The target is an HTH iclR-type domain-containing protein from a Candidatus Bathyarchaeota archaeon, possibly just one domain of it.

Target sequence: MERSEELERVDRFLEYLAVDRGWHTLEECAGVLGVGLDTAREVVRLLASVGFVDYDEGRGVVRISPDLAGFIVESP

Starting nanobody, numbered sequentially along the chain: QVQLVESGGGPVEAGGSLRLSCAASGRTSDIFMLAWFRQAPGKEREFLSVLLWSSGIASIADSVKGRFTMSRDPAKITVYLQMNGLKPEDTAVYYCAALLDPGNNSDRIEDYFDDWGQGTQVTVSS

In silico complex, binder last:
Amino acid sequence: MERSEELERVDRFLEYLAVDRGWHTLEECAGVLGVGLDTAREVVRLLASVGFVDYDEGRGVVRISPDLAGFIVESP
Amino acid sequence: QVQLVESGGGPVEAGGSLRLSCAASGRTSDIFMLAWFRQAPGKEREFLSVLLWSSGIASIADSVKGRFTMSRDPAKITVYLQMNGLKPEDTAVYYCAALLDPGNNSDRIEDYFDDWGQGTQVTVSS
């Protein structure tokens, strides 16, 4: 089970960030994604590149993009 | 591999609207993200929007935010680009692209995307 499992992890991760919109460490993100730190960094860089998250590499922290947060949790 | 077919382009007057479609076929269960890009004559390809296929969550580039939106129809395995308030500078070939493997770093956004459509022409007259 390859692609659908990876997609579920990313969806869960974005939902996690959208519920608690503050900054999260990359180590925390790796834990939520269920991957090693290097893989988590690559995933976060991709998500930042396309605009889903903000990634402050200097501080090693990640948060949901303000543009996305309302969209993800807008409807019960 | 995924095959992508764009449609819905054409001539339109400034201020008008168009909805582009991109239908995906082939190994569509492997799709991670679908995106829209455009390329005007003599310019580099420009990223416009991306959609995470599993959830339909989309991000829109700042240059077109407020005018363009991206959505999907999972039953048809199709994404859309709704373009409002069109301007002559929106004249370009519009491309759909699929990201299947998120694993590699890239210097440019477009290099993450594995499969590309042939494009659809949008021409906005003043």

Nothing here has been tested at the bench: all structures and effects on binding are computed predictions.

The first mutant changes the nanobody's serine 29 to lysine, phenylalanine 32 to proline, leucine 52 to tryptophan and serine 54 to alanine. This seems to hurt predicted binding badly, leaving no reliable pose. Originally, Phe32 in CDR1 and Leu52 in CDR2 cover target Val10, while Ser54 hydrogen-bonds to target Asp11. Alanine cannot make that bond, and the reshaped hydrophobic side chains may fit poorly.

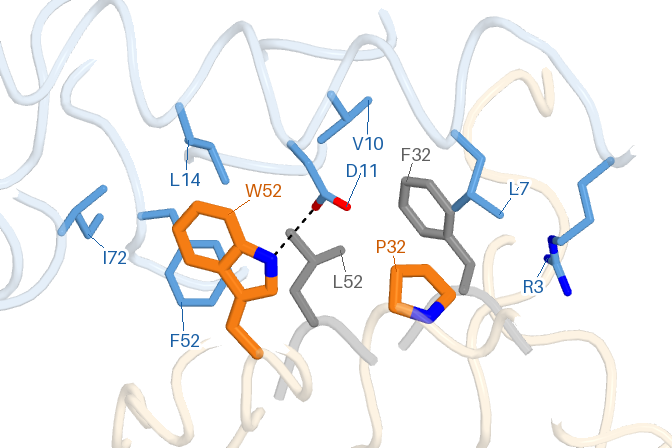
Leucine 52 to tryptophan and phenylalanine 32 to proline near target Leu7, Val10 and Asp11, with old side chains gray, new ones orange and target residues blue. The close-ups each come from a single predicted structure, whose polar contacts are dashed; the text follows the consensus of the predictions, so the two can differ.

Next come phenylalanine 32 to tyrosine, valine 50 to tryptophan, leucine 100 to aspartate and tyrosine 112 to tryptophan. The predicted effect on binding, against the starting design, is a large reduction, with no dependable pose. The nanobody's Val50 normally meets target Val50 and Phe52, and its Tyr112 in CDR3 rests on target Leu46. Tryptophan could crowd either site.

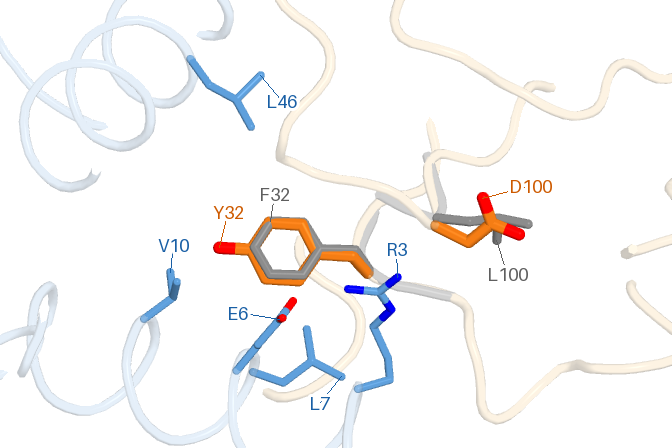
Phenylalanine 32 to tyrosine and leucine 100 to aspartate, laid onto the earlier pose near target Arg3, Leu7 and Val10.

A mutant with aspartate 30 to threonine, glycine 56 to isoleucine, serine 59 to arginine and tyrosine 112 to tryptophan behaves as a severely compromised binder in the prediction. Its placement is uncertain. Ser59 in CDR2 had hydrogen-bonded to the backbone of target Val50, close against Gly51 and Phe52, where arginine may be too long.

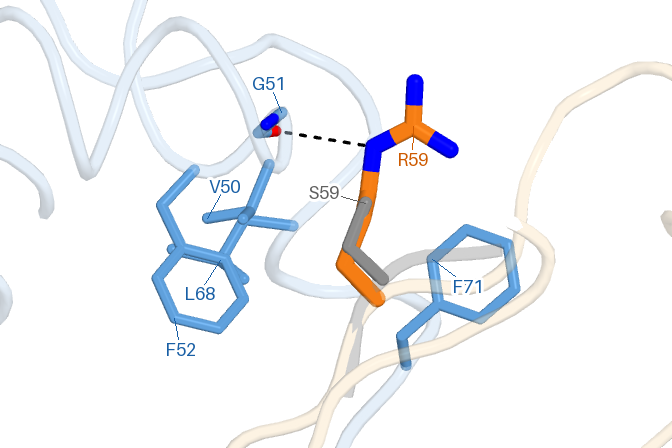
Serine 59 to arginine near target Val50, Gly51 and Phe52.

For isoleucine 31 to valine, glycine 56 to asparagine, serine 59 to threonine and leucine 100 to phenylalanine, the predicted call is reduced binding. Thr59 keeps the hydrogen bond to target Val50, and Phe100 keeps the backbone bond to target Arg3. The nanobody's Ser54 and position 31 slip off target Leu7, but the contacts offer no clear cause.

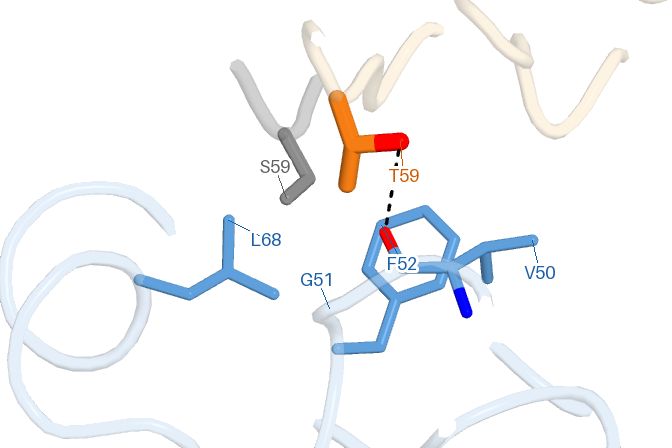
Serine 59 to threonine beside target Val50, Gly51 and Phe52.

Changing isoleucine 57 to leucine and alanine 58 to threonine, both in CDR2, seems to help predicted binding. Leu57 stays against target Phe52 and Ile72 and trades Phe71 for Leu68, while Thr58 only grazes the surface. The nanobody's Leu52 also reaches target Phe52, and its Ile109 reaches target Val50, suggesting better hydrophobic seating. Both substitutions carry forward as the running best.

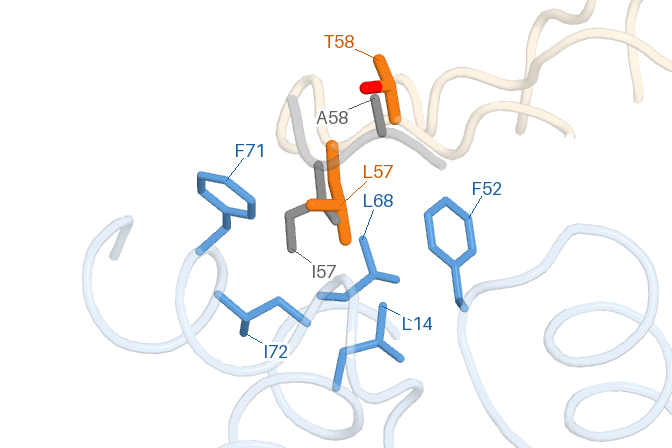
Isoleucine 57 to leucine and alanine 58 to threonine near target Phe52, Leu68, Phe71 and Ile72.

The predicted effect of leucine 52 to phenylalanine, proline 102 to phenylalanine, asparagine 104 to isoleucine and tyrosine 112 to phenylalanine is a large drop from the running best. No convincing complex forms. Leu52 had been against target Phe52, and this second aromatic replacement hints at limited room, although losing Pro102 could also reshape CDR3.

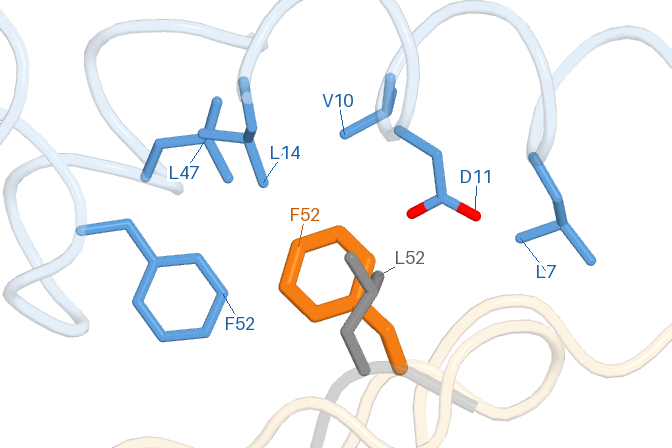
Leucine 52 to phenylalanine near target Val10, Leu14 and Phe52.

The CDR3 mutant with leucine 100 to asparagine, asparagine 104 to lysine, serine 106 to alanine and isoleucine 109 to valine is modelled as an improved binder. Asn100 retains the backbone bond to target Arg3, and Val109 keeps target Ser49 but releases Val50. The loop appears to resettle: its Asn105 now hydrogen-bonds to target Glu42, Tyr112 reaches target Ser49, and Phe113 meets target Val50. All four substitutions join the running best.

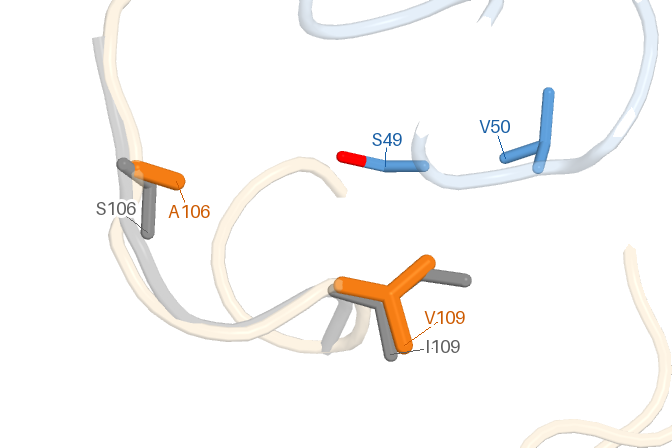
Isoleucine 109 to valine and serine 106 to alanine, with target Ser49 and Val50.

With leucine 57 to isoleucine, lysine 104 to valine, asparagine 105 to serine and tyrosine 112 to arginine, the predicted call is weaker binding. Ile57 remains on the hydrophobic patch, and Ser105 still bonds to target Glu42. Arg112 gains a bond to that residue's backbone but leaves target Ser49. The cost may lie there or elsewhere, as the nanobody's Ser55 loses target Asp11 and its Phe113 loses target Val50.

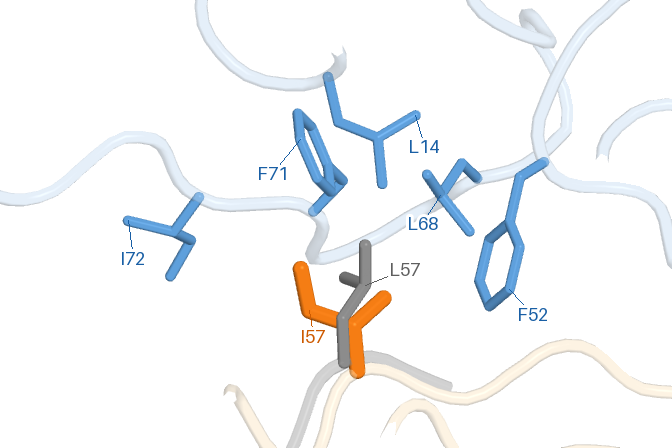
Leucine 57 to isoleucine among target Phe52, Leu68, Phe71 and Ile72.

Combining aspartate 30 to glutamine, leucine 52 to tryptophan, asparagine 100 to aspartate and tyrosine 112 to isoleucine seems to hurt predicted binding greatly. The nanobody cannot be placed reliably. Positions 30 and 100 had bonded to target Arg3 through their backbones, so crowding at 52 or losing the ring over target Leu46 seems more plausible.

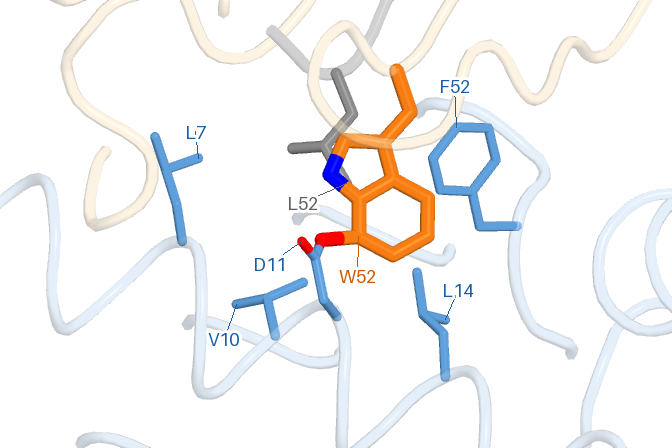
Leucine 52 to tryptophan near target Val10, Leu14 and Phe52.

The computed effect of serine 59 to phenylalanine with phenylalanine 113 to proline is a large reduction in binding, again without a trustworthy pose. Ser59 had bonded to the backbone of target Val50 and Gly51, which a phenyl ring cannot do. Proline removes the ring lying on target Val50 and constrains CDR3. Either could be responsible.

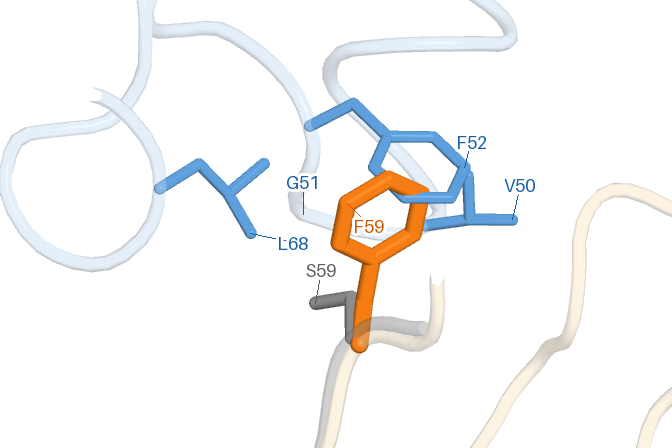
Serine 59 to phenylalanine, laid onto the earlier pose beside target Val50, Gly51 and Phe52.

The mutant with leucine 99 to asparagine and asparagine 105 to serine is predicted to bind about as well as the running best. Asn99 only brushes target Leu46, where leucine made firm contact, and Ser105 preserves the bond to target Glu42. A new salt bridge from the nanobody's Asp107 to target Arg45 may offset losses at target Arg3, Leu7 and Phe52. The pair is not kept.

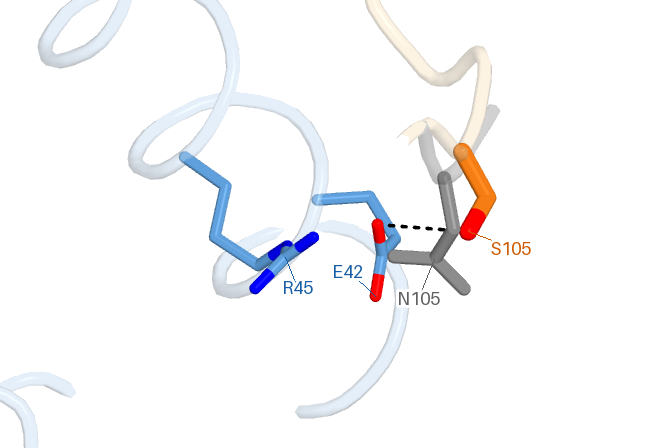
Asparagine 105 to serine near target Glu42 and Arg45.

For serine 54 to asparagine, serine 55 to glutamate, serine 59 to asparagine and tyrosine 112 to arginine, the predicted call is reduced binding. Asn54 still bonds to target Asp11, but Glu55 replaces a hydrogen bond there with a like charge. Asn59 loses the bond to target Gly51. Arg112 forms a salt bridge with target Glu42 while approaching the positive Arg45, so repulsion may contribute at both sites.

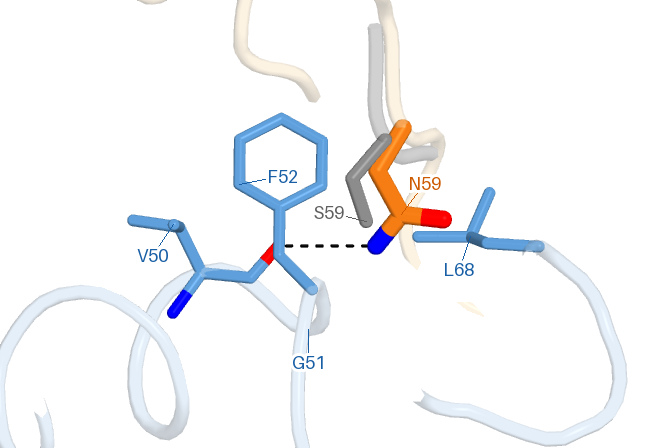
Serine 59 to asparagine beside target Val50, Gly51 and Phe52.

Changing serine 55 to phenylalanine and leucine 99 to phenylalanine seems to hurt predicted binding severely. Phe55 gives up the hydrogen bond and lies against target Asp11 and Glu15, a poor setting for a nonpolar ring. Phe99 contacts target Leu46, but the nanobody's Met33 loses it, suggesting crowding.

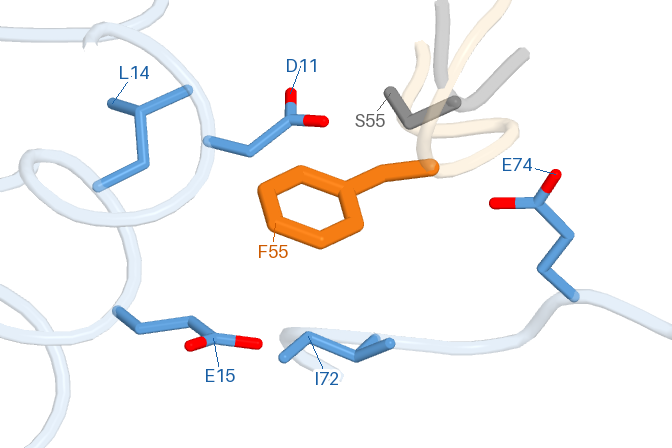
Serine 55 to phenylalanine near target Asp11, Leu14 and Glu15.

The predicted effect of proline 102 to isoleucine, lysine 104 to asparagine, asparagine 105 to serine and tyrosine 112 to arginine is a reduction from the running best. Ile102 makes firmer contact with target Val43 and Leu46 than proline did. However, position 105 loses its bond to target Glu42, Arg112 sits against target Arg45, and the nanobody's Phe113 leaves target Val50. These changes may outweigh the added packing.

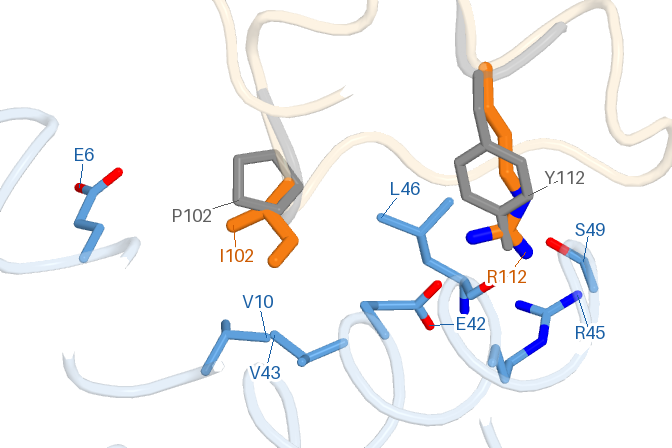
Tyrosine 112 to arginine and proline 102 to isoleucine near target Val43, Arg45 and Leu46.

A mutant with methionine 33 to leucine, leucine 99 to asparagine, glycine 103 to alanine and asparagine 105 to serine behaves as an improved binder in the prediction. Leu33 keeps target Val50 but releases Leu46 and Phe52, while Ala103 lightly meets target Glu6, Thr39, Glu42 and Val43. The nanobody's Phe32 gains target Leu47 and its Pro102 gains target Leu7, though Ser55 loses its bond to target Asp11. Since the substitutions at 99 and 105 were neutral as a pair, Leu33, Ala103 or both probably make the difference. All four enter the running best.

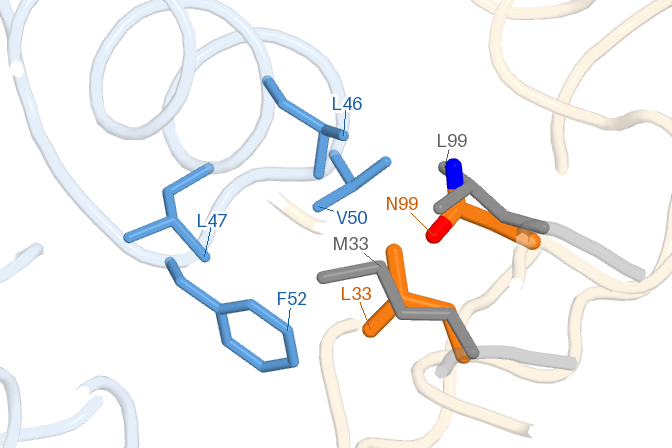
Methionine 33 to leucine and leucine 99 to asparagine near target Leu46, Leu47, Val50 and Phe52.

With leucine 33 to phenylalanine, serine 55 to arginine, alanine 103 to glycine and serine 105 to asparagine, the predicted call is much weaker binding. Phe33 reaches target Leu46, Leu47 and Phe52, and Arg55 forms a salt bridge with target Glu15. Yet the nanobody's Phe32 loses target Leu47, its Pro102 loses target Leu7, and Asn105 drifts from target Glu42. The new contacts may come at the expense of overall fit.

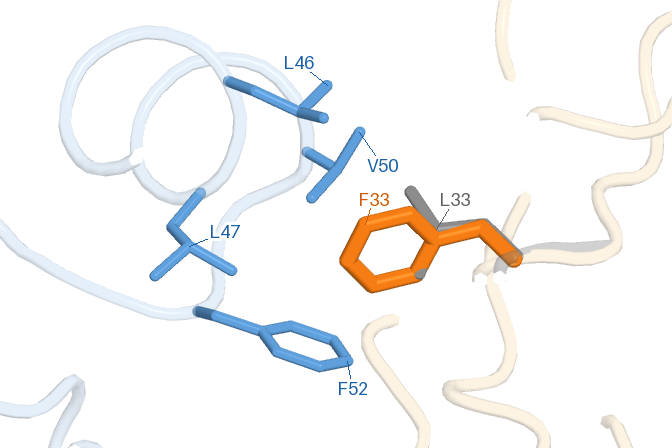
Leucine 33 to phenylalanine among target Leu46, Leu47, Val50 and Phe52.

Making leucine 33 to methionine, threonine 58 to alanine, alanine 103 to glycine and lysine 104 to arginine seems to hurt predicted binding. Met33 regains target Leu46, while positions 58 and 104 remain peripheral. Again the nanobody's Phe32 loses target Leu47 and its Pro102 loses target Leu7. This supports a role for Leu33 or Ala103 without separating them.

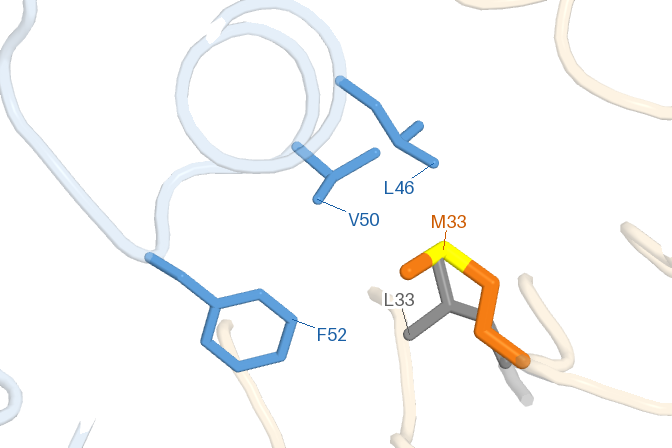
Leucine 33 to methionine near target Leu46, Val50 and Phe52.

The predicted effect of isoleucine 31 to leucine with arginine 108 to glutamate is roughly neutral. Either side chain at 31 just skims target Leu7, and position 108 makes no lasting contact, which probably explains why its charge can flip. The nanobody's Phe32 loses target Leu47 here too, so that contact alone is unlikely to be decisive. The running best stays.

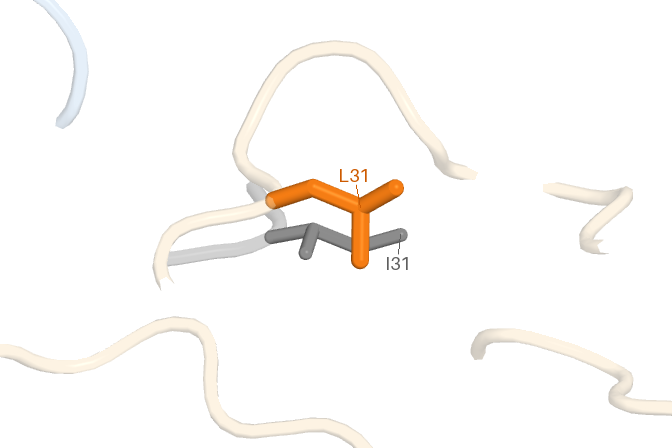
Isoleucine 31 to leucine, with no target residue close enough to draw.

The mutant with phenylalanine 32 to arginine, asparagine 99 to aspartate, serine 105 to glutamate and tyrosine 112 to histidine is modelled as a badly compromised binder. Arg32 keeps target Leu7 but loses Val10 and Leu47, and His112 keeps target Leu46 but loses Ser49. Asp99 puts a charge near that leucine, and Glu105 faces target Glu42 with a like charge instead of a hydrogen bond. Any of these could contribute.

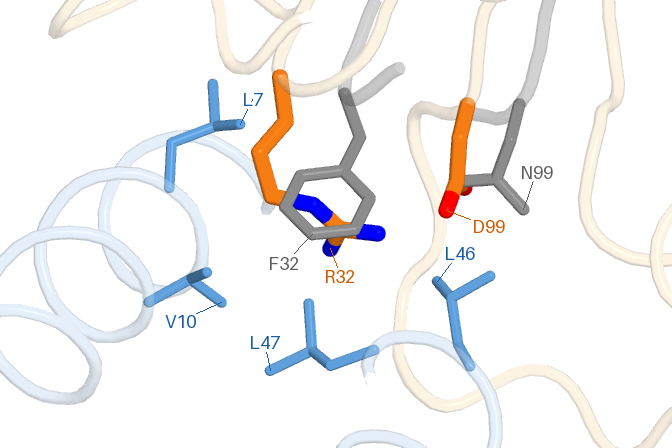
Phenylalanine 32 to arginine and asparagine 99 to aspartate near target Leu7, Val10, Leu46 and Leu47.

The best design overall is the mutant that introduced Leu33 and Ala103, carrying the earlier CDR2 and CDR3 gains. It is predicted to bind far better than the start, with a confidently modelled interface.

Final sequence: QVQLVESGGGPVEAGGSLRLSCAASGRTSDIFLLAWFRQAPGKEREFLSVLLWSSGLTSIADSVKGRFTMSRDPAKITVYLQMNGLKPEDTAVYYCAANNDPAKSADRVEDYFDDWGQGTQVTVSS

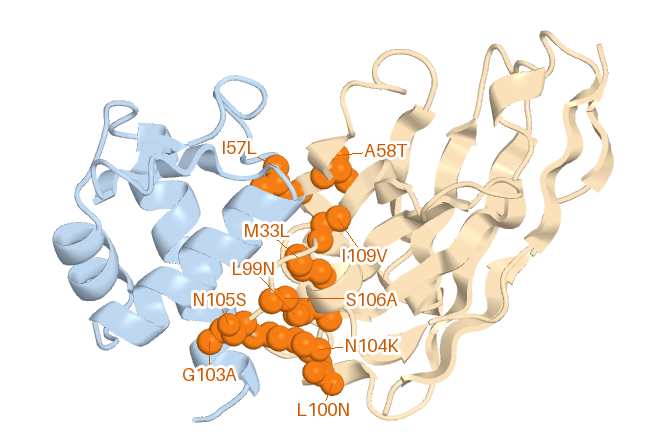
The final complex, with the target pale blue, the nanobody pale orange and side chains that differ from the start as orange spheres.

The predictions favor a closely fitted hydrophobic core. The nanobody's Phe32 covers target Leu7, Val10 and Leu47, and its Leu33, Phe47, Val50 and Phe113 gather around target Val50. Its leucines at 52 and 57 meet target Phe52, with Leu57 extending to Leu68 and Phe71. Tyr112 covers target Leu46 and Ser49, and every mutant replacing it fares worse, though always alongside other substitutions.

Around that core, the predictions favor small polar side chains on the nanobody: Ser54 for target Asp11, Ser59 for the backbone of target Val50 and Gly51, and Ser105 for target Glu42. Salt bridges from Lys65 to target Asp67 and from Asp107 to target Arg45 complete the rim. They disfavor added aromatic bulk at nanobody positions 33, 50, 52 and 99, replacing Phe32, enlarging Ser55 or Ser59, and putting acids at 55 or 105 opposite the target's own. These warnings all come from combined substitutions, so no single residue is proven responsible.